Student: The target is a VapC family toxin from a type II toxin-antitoxin system of Brevundimonas faecalis: MTPDRFVVDASVLGAAFFNEADSEKARAFLRRGPSLIAPDLLQLQIAEIAAGKIRRQEASIEVGRRATDMVTEFVQRLTPMGALTTQAFDLAARHQMPIQDAVYLALAEAEGCILITLDQSLARAASAAGLGALVQPLEE

The starting design is an 89-residue minibinder: MSERAKLLFEAFEKAEDELDEKNKERLKRIREKVKKALEENPGKDPAPKLRIIRIAVRILAFMETKADEKLIDFLEAYLDELIKELKKQ

Modelled complex:
């Protein structure tokens, strides 16, 4: 089965654009040109990551702006959050997970795609909910 | 397509006046790489070519903001993969 299409979350793209422990791992994954999809929430979450980095003086405003603008170039399709909200609510309420994580899991389930993430908390929440098969933590 | 490529090269020319010699030479190498890729693959689907142009413009933007060299290296490597994929079509 190739090429696989993956859902990707902001943890991967944030690590690629900003200096983090996982930057090289994220960059290696993205550099291969995988087929990626995401909810349109992705870009807002990158902006939030950038804003936090800027507040901590770990990134410049200009780099943050450019990263926020560019992240969609790595993604073949952005799914409107509105199309995912009801399923995401059901997942979040049933499994007591953050709604933002549930949006990504809802997309993964709807598309039959694995979610690639660097967020260990999301991976644990999915596993605890019996949804571990939908999530693959990004490994070296 | 040639209009989008023309705009890209005009942006590169403007930026060369403001970059140091090292980054100016890097920009020239990226420009040559893109120009060659676009010229050697005529008549192909325009979408991959437009994506290459967009990525090149964004690399320029990061260089103008003096972004970390490892980030620029990553973005250029990504551009190289897009060019490689174009040549396989």
């Amino acid at each position: 089965m190739t090429p696989d299409r993956f859902v990707v979350d902001a943890s991967v793209l944030g690590a690629a654009f900003f200096n983090e422990a996982d930057s090289e791992k994220a960059r290696a994954f993205l550099r291969r040109g995988p087929s990626l999809i995401a909810p349109d929430l992705l870009q807002l979450q990158i902006a939030e990551i950038a804003a936090g980095k800027i507040r901590r003086q770990e990134a410049s405003i200009e780099v943050g702006r450019r990263a926020t603008d560019m992240v969609t170039e790595f993604v073949q399709r952005l799914t409107p959050m509105g199309a995912l909200t009801t399923q995401a609510f059901d997942l979040a309420a049933r499994h007591q997970m953050p709604i933002q994580d549930a949006v990504y899991l809802a997309l993964a389930e709807a598309e039959g795609c694995i979610l690639i993430t660097l967020d260990q908390s999301l991976a644990r929440a999915a596993s605890a909910a019996g949804l571990g098969a939908l999530v693959q933590p990004l490994e070296e | 397509m040639s209009e989008r490529a023309k705009l890209l090269f005009e942006a590169f020319e403007k930026a060369e006046d403001e970059l140091d010699e090292k980054n100016k030479e890097r920009l020239k190498r990226i420009r040559e790489k893109v120009k060659k890729a676009l010229e050697e693959n005529p008549g192909k689907d325009p979408a991959p070519k437009l994506r290459i142009i967009r990525i090149a413009v964004r690399i320029l933007a990061f260089m103008e903001t003096k972004a970390d060299e490892k980030l620029i290296d990553f973005l250029e490597a990504y551009l190289d993969e897009l060019i490689k994929e174009l040549k396989k079509q």

How does it sit?

Tutor: Its third and fourth helices lie across a mostly helical patch. From helix 3, R54 and R58 form salt bridges with target E73, while F62 rests against target F17, R66, A67 and M70. From helix 4, L71, F74, L75 and Y78 cover a largely nonpolar surface that includes target F17, L30 and the target's own F74. All structures and binding outcomes here are computational estimates, not measurements.

Student: What does the mutant R58H+A61G+K88A do?

Tutor: It gives a large predicted loss, with no reliable placement on the target. Histidine is shorter than the arginine that reached target E73, and usually uncharged. Glycine removes the methyl group beside target R66 and may loosen helix 3. Binder K88 has no consistent contact to lose.

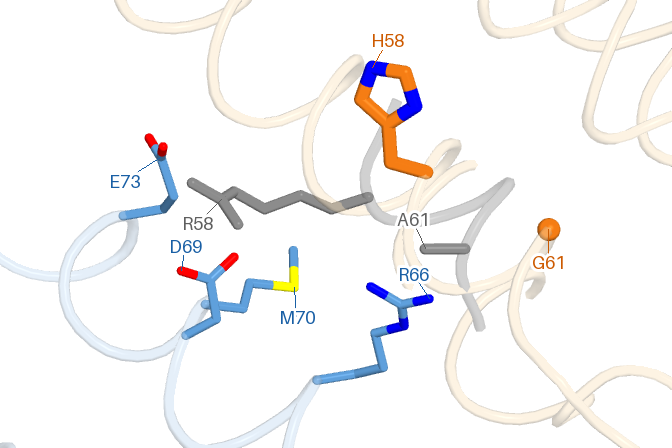
R58H and A61G overlaid on the earlier pose near target R66, D69, M70 and E73, with old side chains gray, new ones orange and target residues blue. In every panel, a dashed line is a polar contact in that particular model; the description keeps to bonds found in a majority of the models.

Student: And R58L+A67F+L71M?

Tutor: This is predicted to weaken binding greatly, leaving the pose uncertain. Leucine cannot pair with target E73, a bulky ring enters a binder loop that only grazed target V63, and flexible methionine replaces the leucine against target F17. Any of these could contribute.

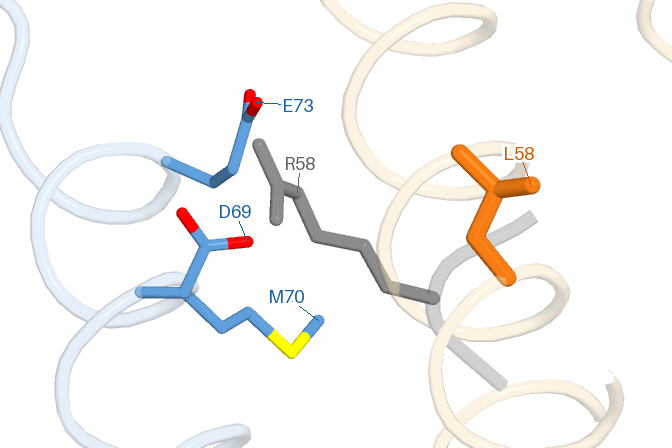
R58L overlaid on the earlier pose beside target D69, M70 and E73.

Student: What about F74M+A77D+Y78H?

Tutor: A large predicted loss, without a dependable pose. In the starting design, binder F74 nestles among target A16, R27, L30, R31 and F74, with binder Y78 alongside and A77 by target R31. Trading both rings for a flexible chain and a smaller polar ring plausibly spoils that fit.

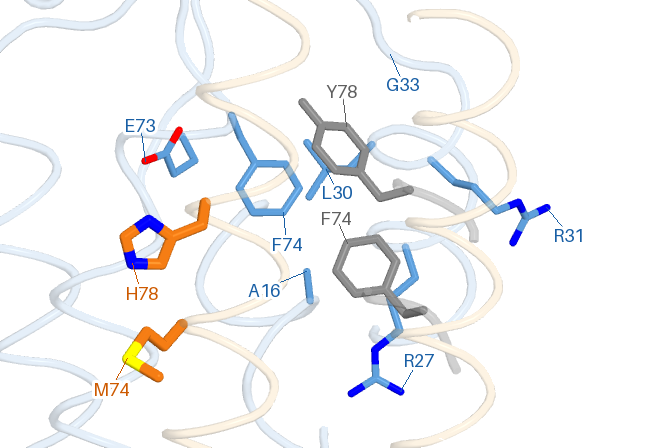
F74M and Y78H overlaid on the earlier pose around target R27, L30, R31 and F74.

Student: How does R54L+I55F+Y78D+E81Y fare?

Tutor: Binding is predicted to weaken sharply, and no clear arrangement emerges. Binder position 54 loses its charge partnership with target E73, position 55 grows bulkier beside target M70, and aspartate replaces the ring covering target L30 and F74. Binder E81 was only marginally involved.

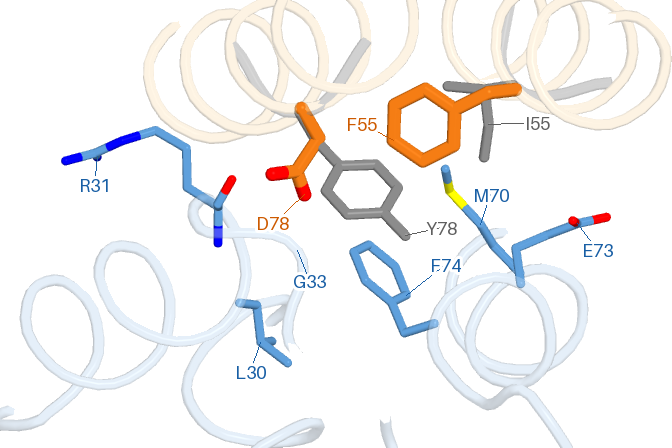
Y78D and I55F overlaid on the earlier pose near target L30, M70, E73 and F74.

Student: What happens with R54H+T65W+L71F?

Tutor: The predicted loss is large, and the placement is unresolved. Histidine is a poor substitute in the salt bridge to target E73, while the larger rings may crowd target E62 and F17, where threonine and leucine sat.

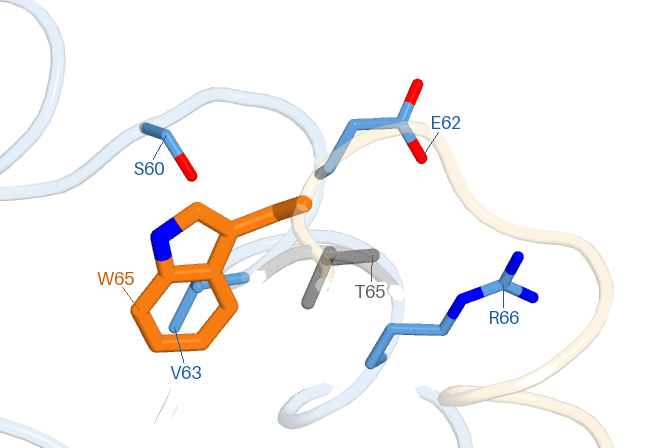
T65W overlaid on the earlier pose beside target S60, E62, V63 and R66.

Student: And R58A+A61L+F62I?

Tutor: Predicted binding is essentially unchanged, so the starting design remains the running best. Binder A58 gives up the salt bridge, I62 keeps only target R66 of the ring's partners, and L61 also lies against R66. Binder R51 now pairs with target E73, which may compensate. So losing R58's charge need not by itself explain the earlier losses.

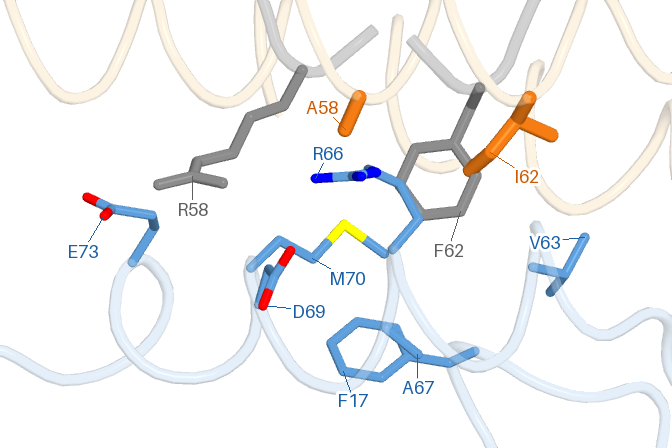
F62I and R58A near target F17, R66, M70 and E73.

Student: What does R54Q+I55K+F62D+F74E do?

Tutor: It is predicted to weaken binding severely, with no trustworthy pose. Charges replace nonpolar side chains that lay against target M70, F17 and L30, and burying a charge costs its favorable contact with water. Glutamine also cannot keep the salt bridge to target E73.

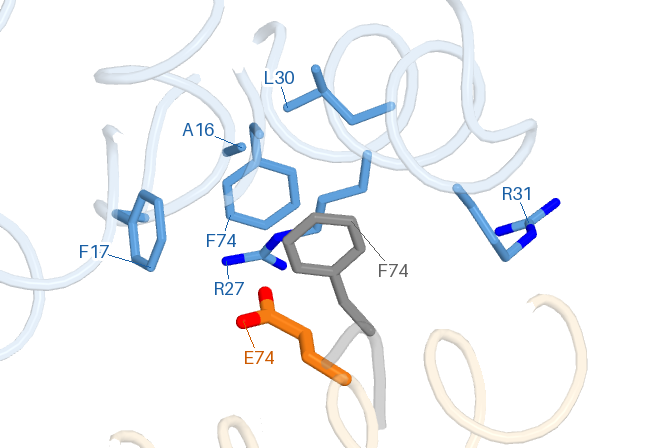
F74E overlaid on the earlier pose among target A16, F17, R27, L30, R31 and F74.

Student: How about K70W+L71D+F74Y?

Tutor: A large predicted loss, with the binder's position undetermined. Aspartate is an unlikely partner for target F17, and tyrosine adds a hydroxyl that may go unsatisfied near target A16 and L30. Tryptophan replaces a lysine that merely brushed target R27.

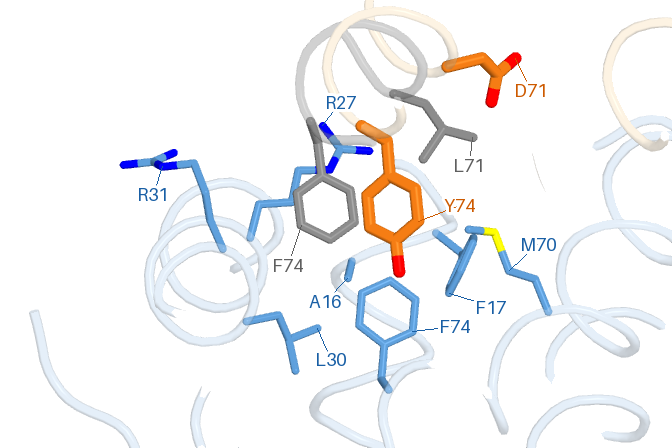
F74Y and L71D overlaid on the earlier pose near target A16, F17, L30 and F74.

Student: What about R51L+I55V+R58K+E81I?

Tutor: This is a predicted gain, and it becomes the running best. Binder K58 bridges both target D69 and E73, hydrogen-bonds to the D69 backbone and still lies against target M70. Binder L51 trades a backbone hydrogen bond for close contact with target E73, which the smaller V55 also touches. Binder I81 settles against target R31, where glutamate hardly reached. Elsewhere, binder Y78 gains a hydrogen bond to the target E73 backbone, and L75 meets target F74. Lysine's reach to both acids is an appealing explanation, but no edit is isolated.

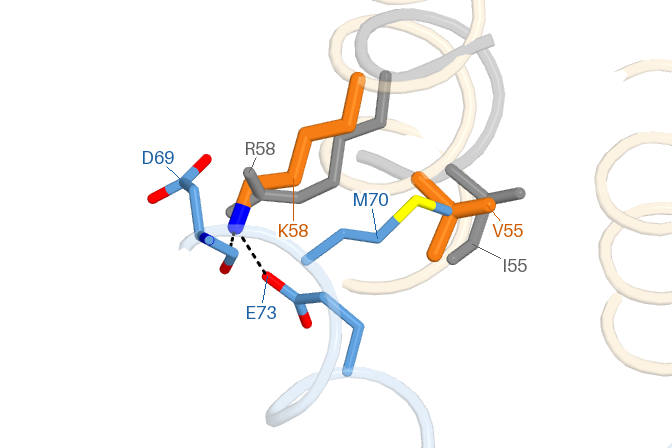
R58K and I55V beside target D69, M70 and E73.

Student: From that design, what does L51F+F62L+T65N+A77L do?

Tutor: It brings a large predicted loss, and the pose shifts. Binder L62 keeps the ring's partners and adds target V63, but F51 only skims the target, while N65 and L77 lose hold of target E62 and R31. Binder R54 also loses its salt bridge to target E73. A new one between binder E18 and target R66 apparently cannot make up for that disruption.

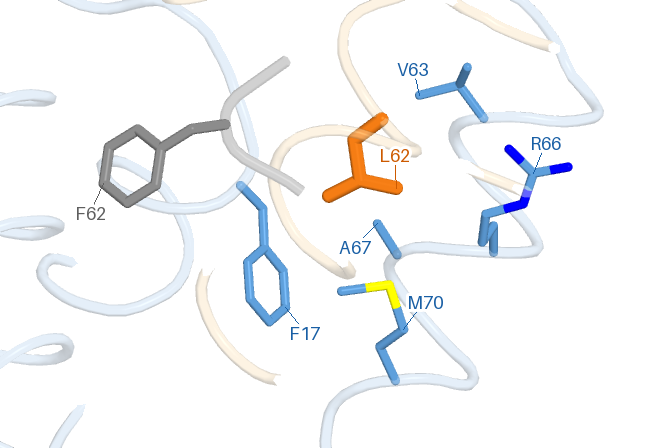
F62L near target F17, V63, R66, A67 and M70, with the old binder overlaid on the new pose.

Student: And K58F+I59F+L71Y+F74Y?

Tutor: Binding is predicted to weaken greatly, with no settled pose. Phenylalanine cannot reproduce lysine's links to target D69 and E73. The other edits add bulk near target M70, F17 and L30, perhaps more than fits.

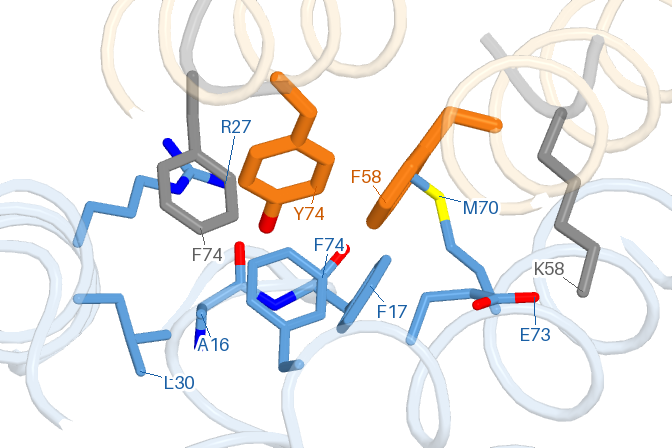
K58F and F74Y overlaid on the earlier pose near target F17, L30, M70 and E73.

Student: How does L51F+K58A+F62W+L75K come out?

Tutor: As a large predicted loss, lacking a credible placement. Lysine puts a charge where binder L75 met nonpolar target F17, M70 and F74, and larger rings may crowd target E73 and R66. Alanine at 58 was tolerated earlier, but that mutant had binder R51 pairing with target E73.

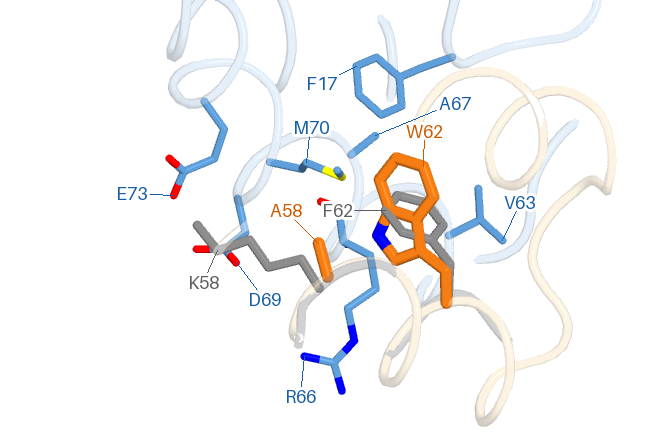
F62W and K58A overlaid on the earlier pose near target F17, R66, D69, M70 and E73.

Student: What about L51I+L71I+L75I+Y78D?

Tutor: The predicted loss is large, and the pose is unclear. Isoleucine branches closer to the backbone than leucine, which could alter the fit against target E73 and F17. Aspartate removes the ring against target F74, along with the hydroxyl that bonded to the target backbone.

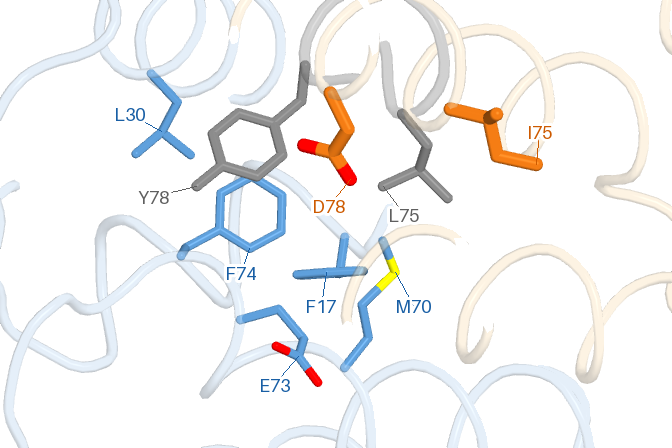
Y78D and L75I overlaid on the earlier pose near target F17, L30, M70, E73 and F74.

Student: And T65L+F74A+Y78T?

Tutor: This mutant is predicted to weaken binding heavily and finds no definite position. Shrinking both helix 4 rings probably leaves target L30 and F74 uncovered. The effect of leucine beside target E62 cannot be separated from that.

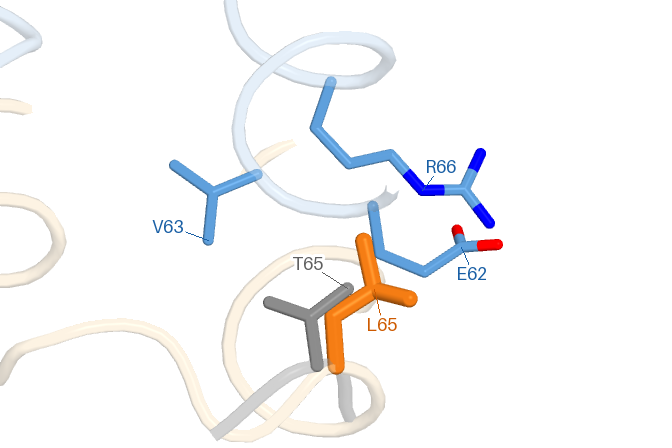
T65L overlaid on the earlier pose beside target E62, V63 and R66.

Student: What does D68K+F74Y+L75F+I81M do?

Tutor: It yields a large predicted loss, with no reliable pose. The added hydroxyl near target L30 and the larger ring beside target F17 and M70 may overfill the nonpolar patch. The other edits reverse a loop charge near target N19 and swap the side chain against target R31.

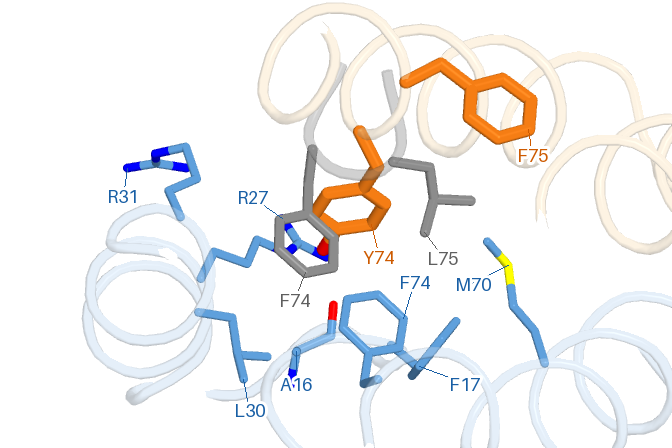
F74Y and L75F overlaid on the earlier pose near target F17, L30, M70 and F74.

Student: How about D68G+K70R+F74Q?

Tutor: Binding is predicted to weaken steeply, leaving the arrangement in doubt. Binder D68 and K70 only graze the target, so suspicion falls on polar glutamine replacing the ring against target A16, L30 and F74. Glycine could also loosen the binder's loop.

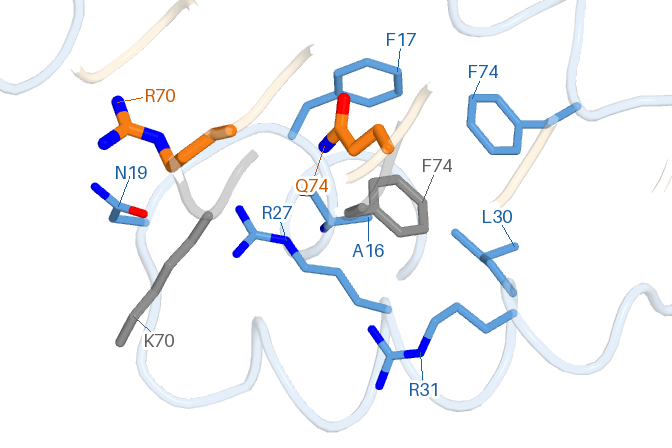
F74Q and K70R overlaid on the earlier pose near target N19, R27, L30 and F74.

Student: And T65V+I72L+I81M?

Tutor: This is predicted to strengthen binding and takes over as the running best. Valine resembles threonine with a methyl in place of the hydroxyl, and it touches target R66 as well as E62. The backbone of binder A61 gains a hydrogen bond to target R66. Binder M81 meets target G33 instead of R31, while L72, like the isoleucine before it, has no consistent contact. Binder F74 loses target R31, and L75 loses target F74. A snugger fit around target R66 may outweigh those losses, though the edits share the credit.

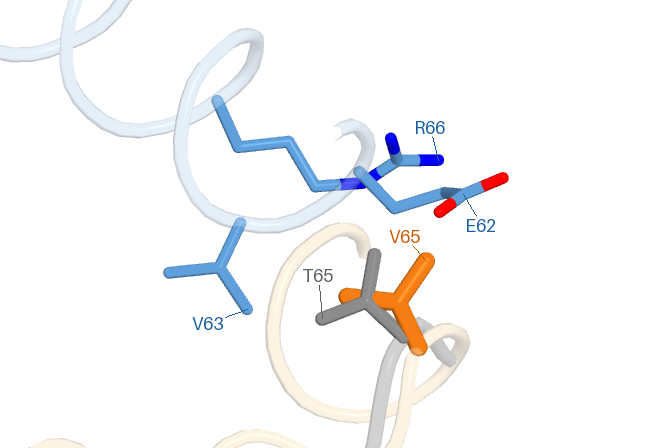
T65V beside target E62, V63 and R66.

Student: From there, what does K58Y+F62Y+V65W+M81G do?

Tutor: It produces a large predicted loss, with a displaced pose. Binder Y58 still touches target M70 and E73 but forms no salt bridges, and Y62 loses target F17 and A67. Binder W65 ends up at target R27, G81 loses its contact, and A61 parts from target R66. The bulkier helix 3 probably no longer fits its original site.

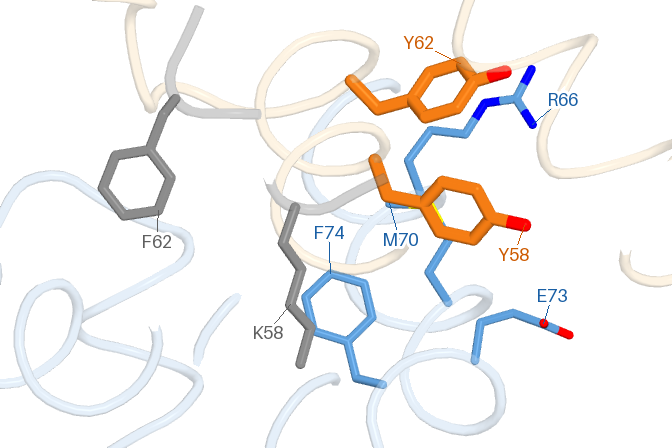
K58Y and F62Y near target R66, M70, E73 and F74, with the old binder overlaid on the new pose.

Student: Which design is best overall?

Tutor: The one carrying R51L+I55V+R58K+T65V+I72L+E81M, a large predicted gain over the start, with a confidently modelled interface: MSERAKLLFEAFEKAEDELDEKNKERLKRIREKVKKALEENPGKDPAPKLLIIRVAVKILAFMEVKADEKLLDFLEAYLDMLIKELKKQ

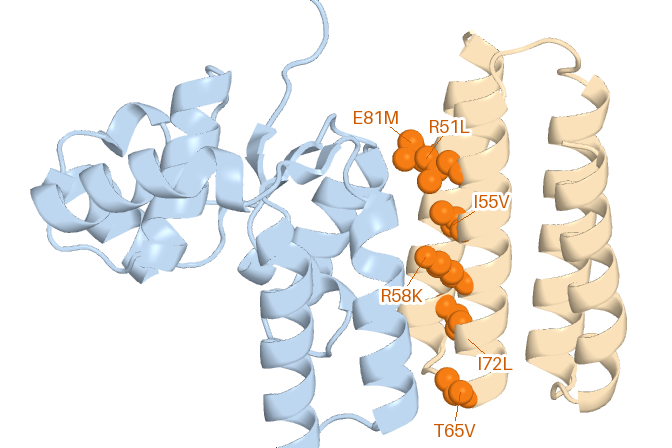
The whole final complex, with the target pale blue, the binder pale orange and side chains that differ from the start as orange spheres.

Student: So what does this target want from a binder?

Tutor: On helix 3, the predictions favor positive charge facing target D69 and E73, supplied by R54 and K58, with modest nonpolar L51 and V55 alongside. They favor small A61 and V65 around target R66, and F62 against target F17 and M70, although one mutant tolerates changes at 58, 61 and 62 together.

On helix 4, they favor L71 and L75 against target F17, F74 against target A16, L30 and F74, and Y78 offering both a ring and a hydrogen bond to the target E73 backbone. At the edge, small A77 and nonpolar M81 suit target R31 and G33.

Every mutant replacing binder R54, L71, F74, L75 or Y78 shows a large predicted loss, though always with other edits present. The predictions favor keeping those residues, and avoiding charges on the nonpolar patch, bulkier rings along the contact face and even an added hydroxyl on binder F74.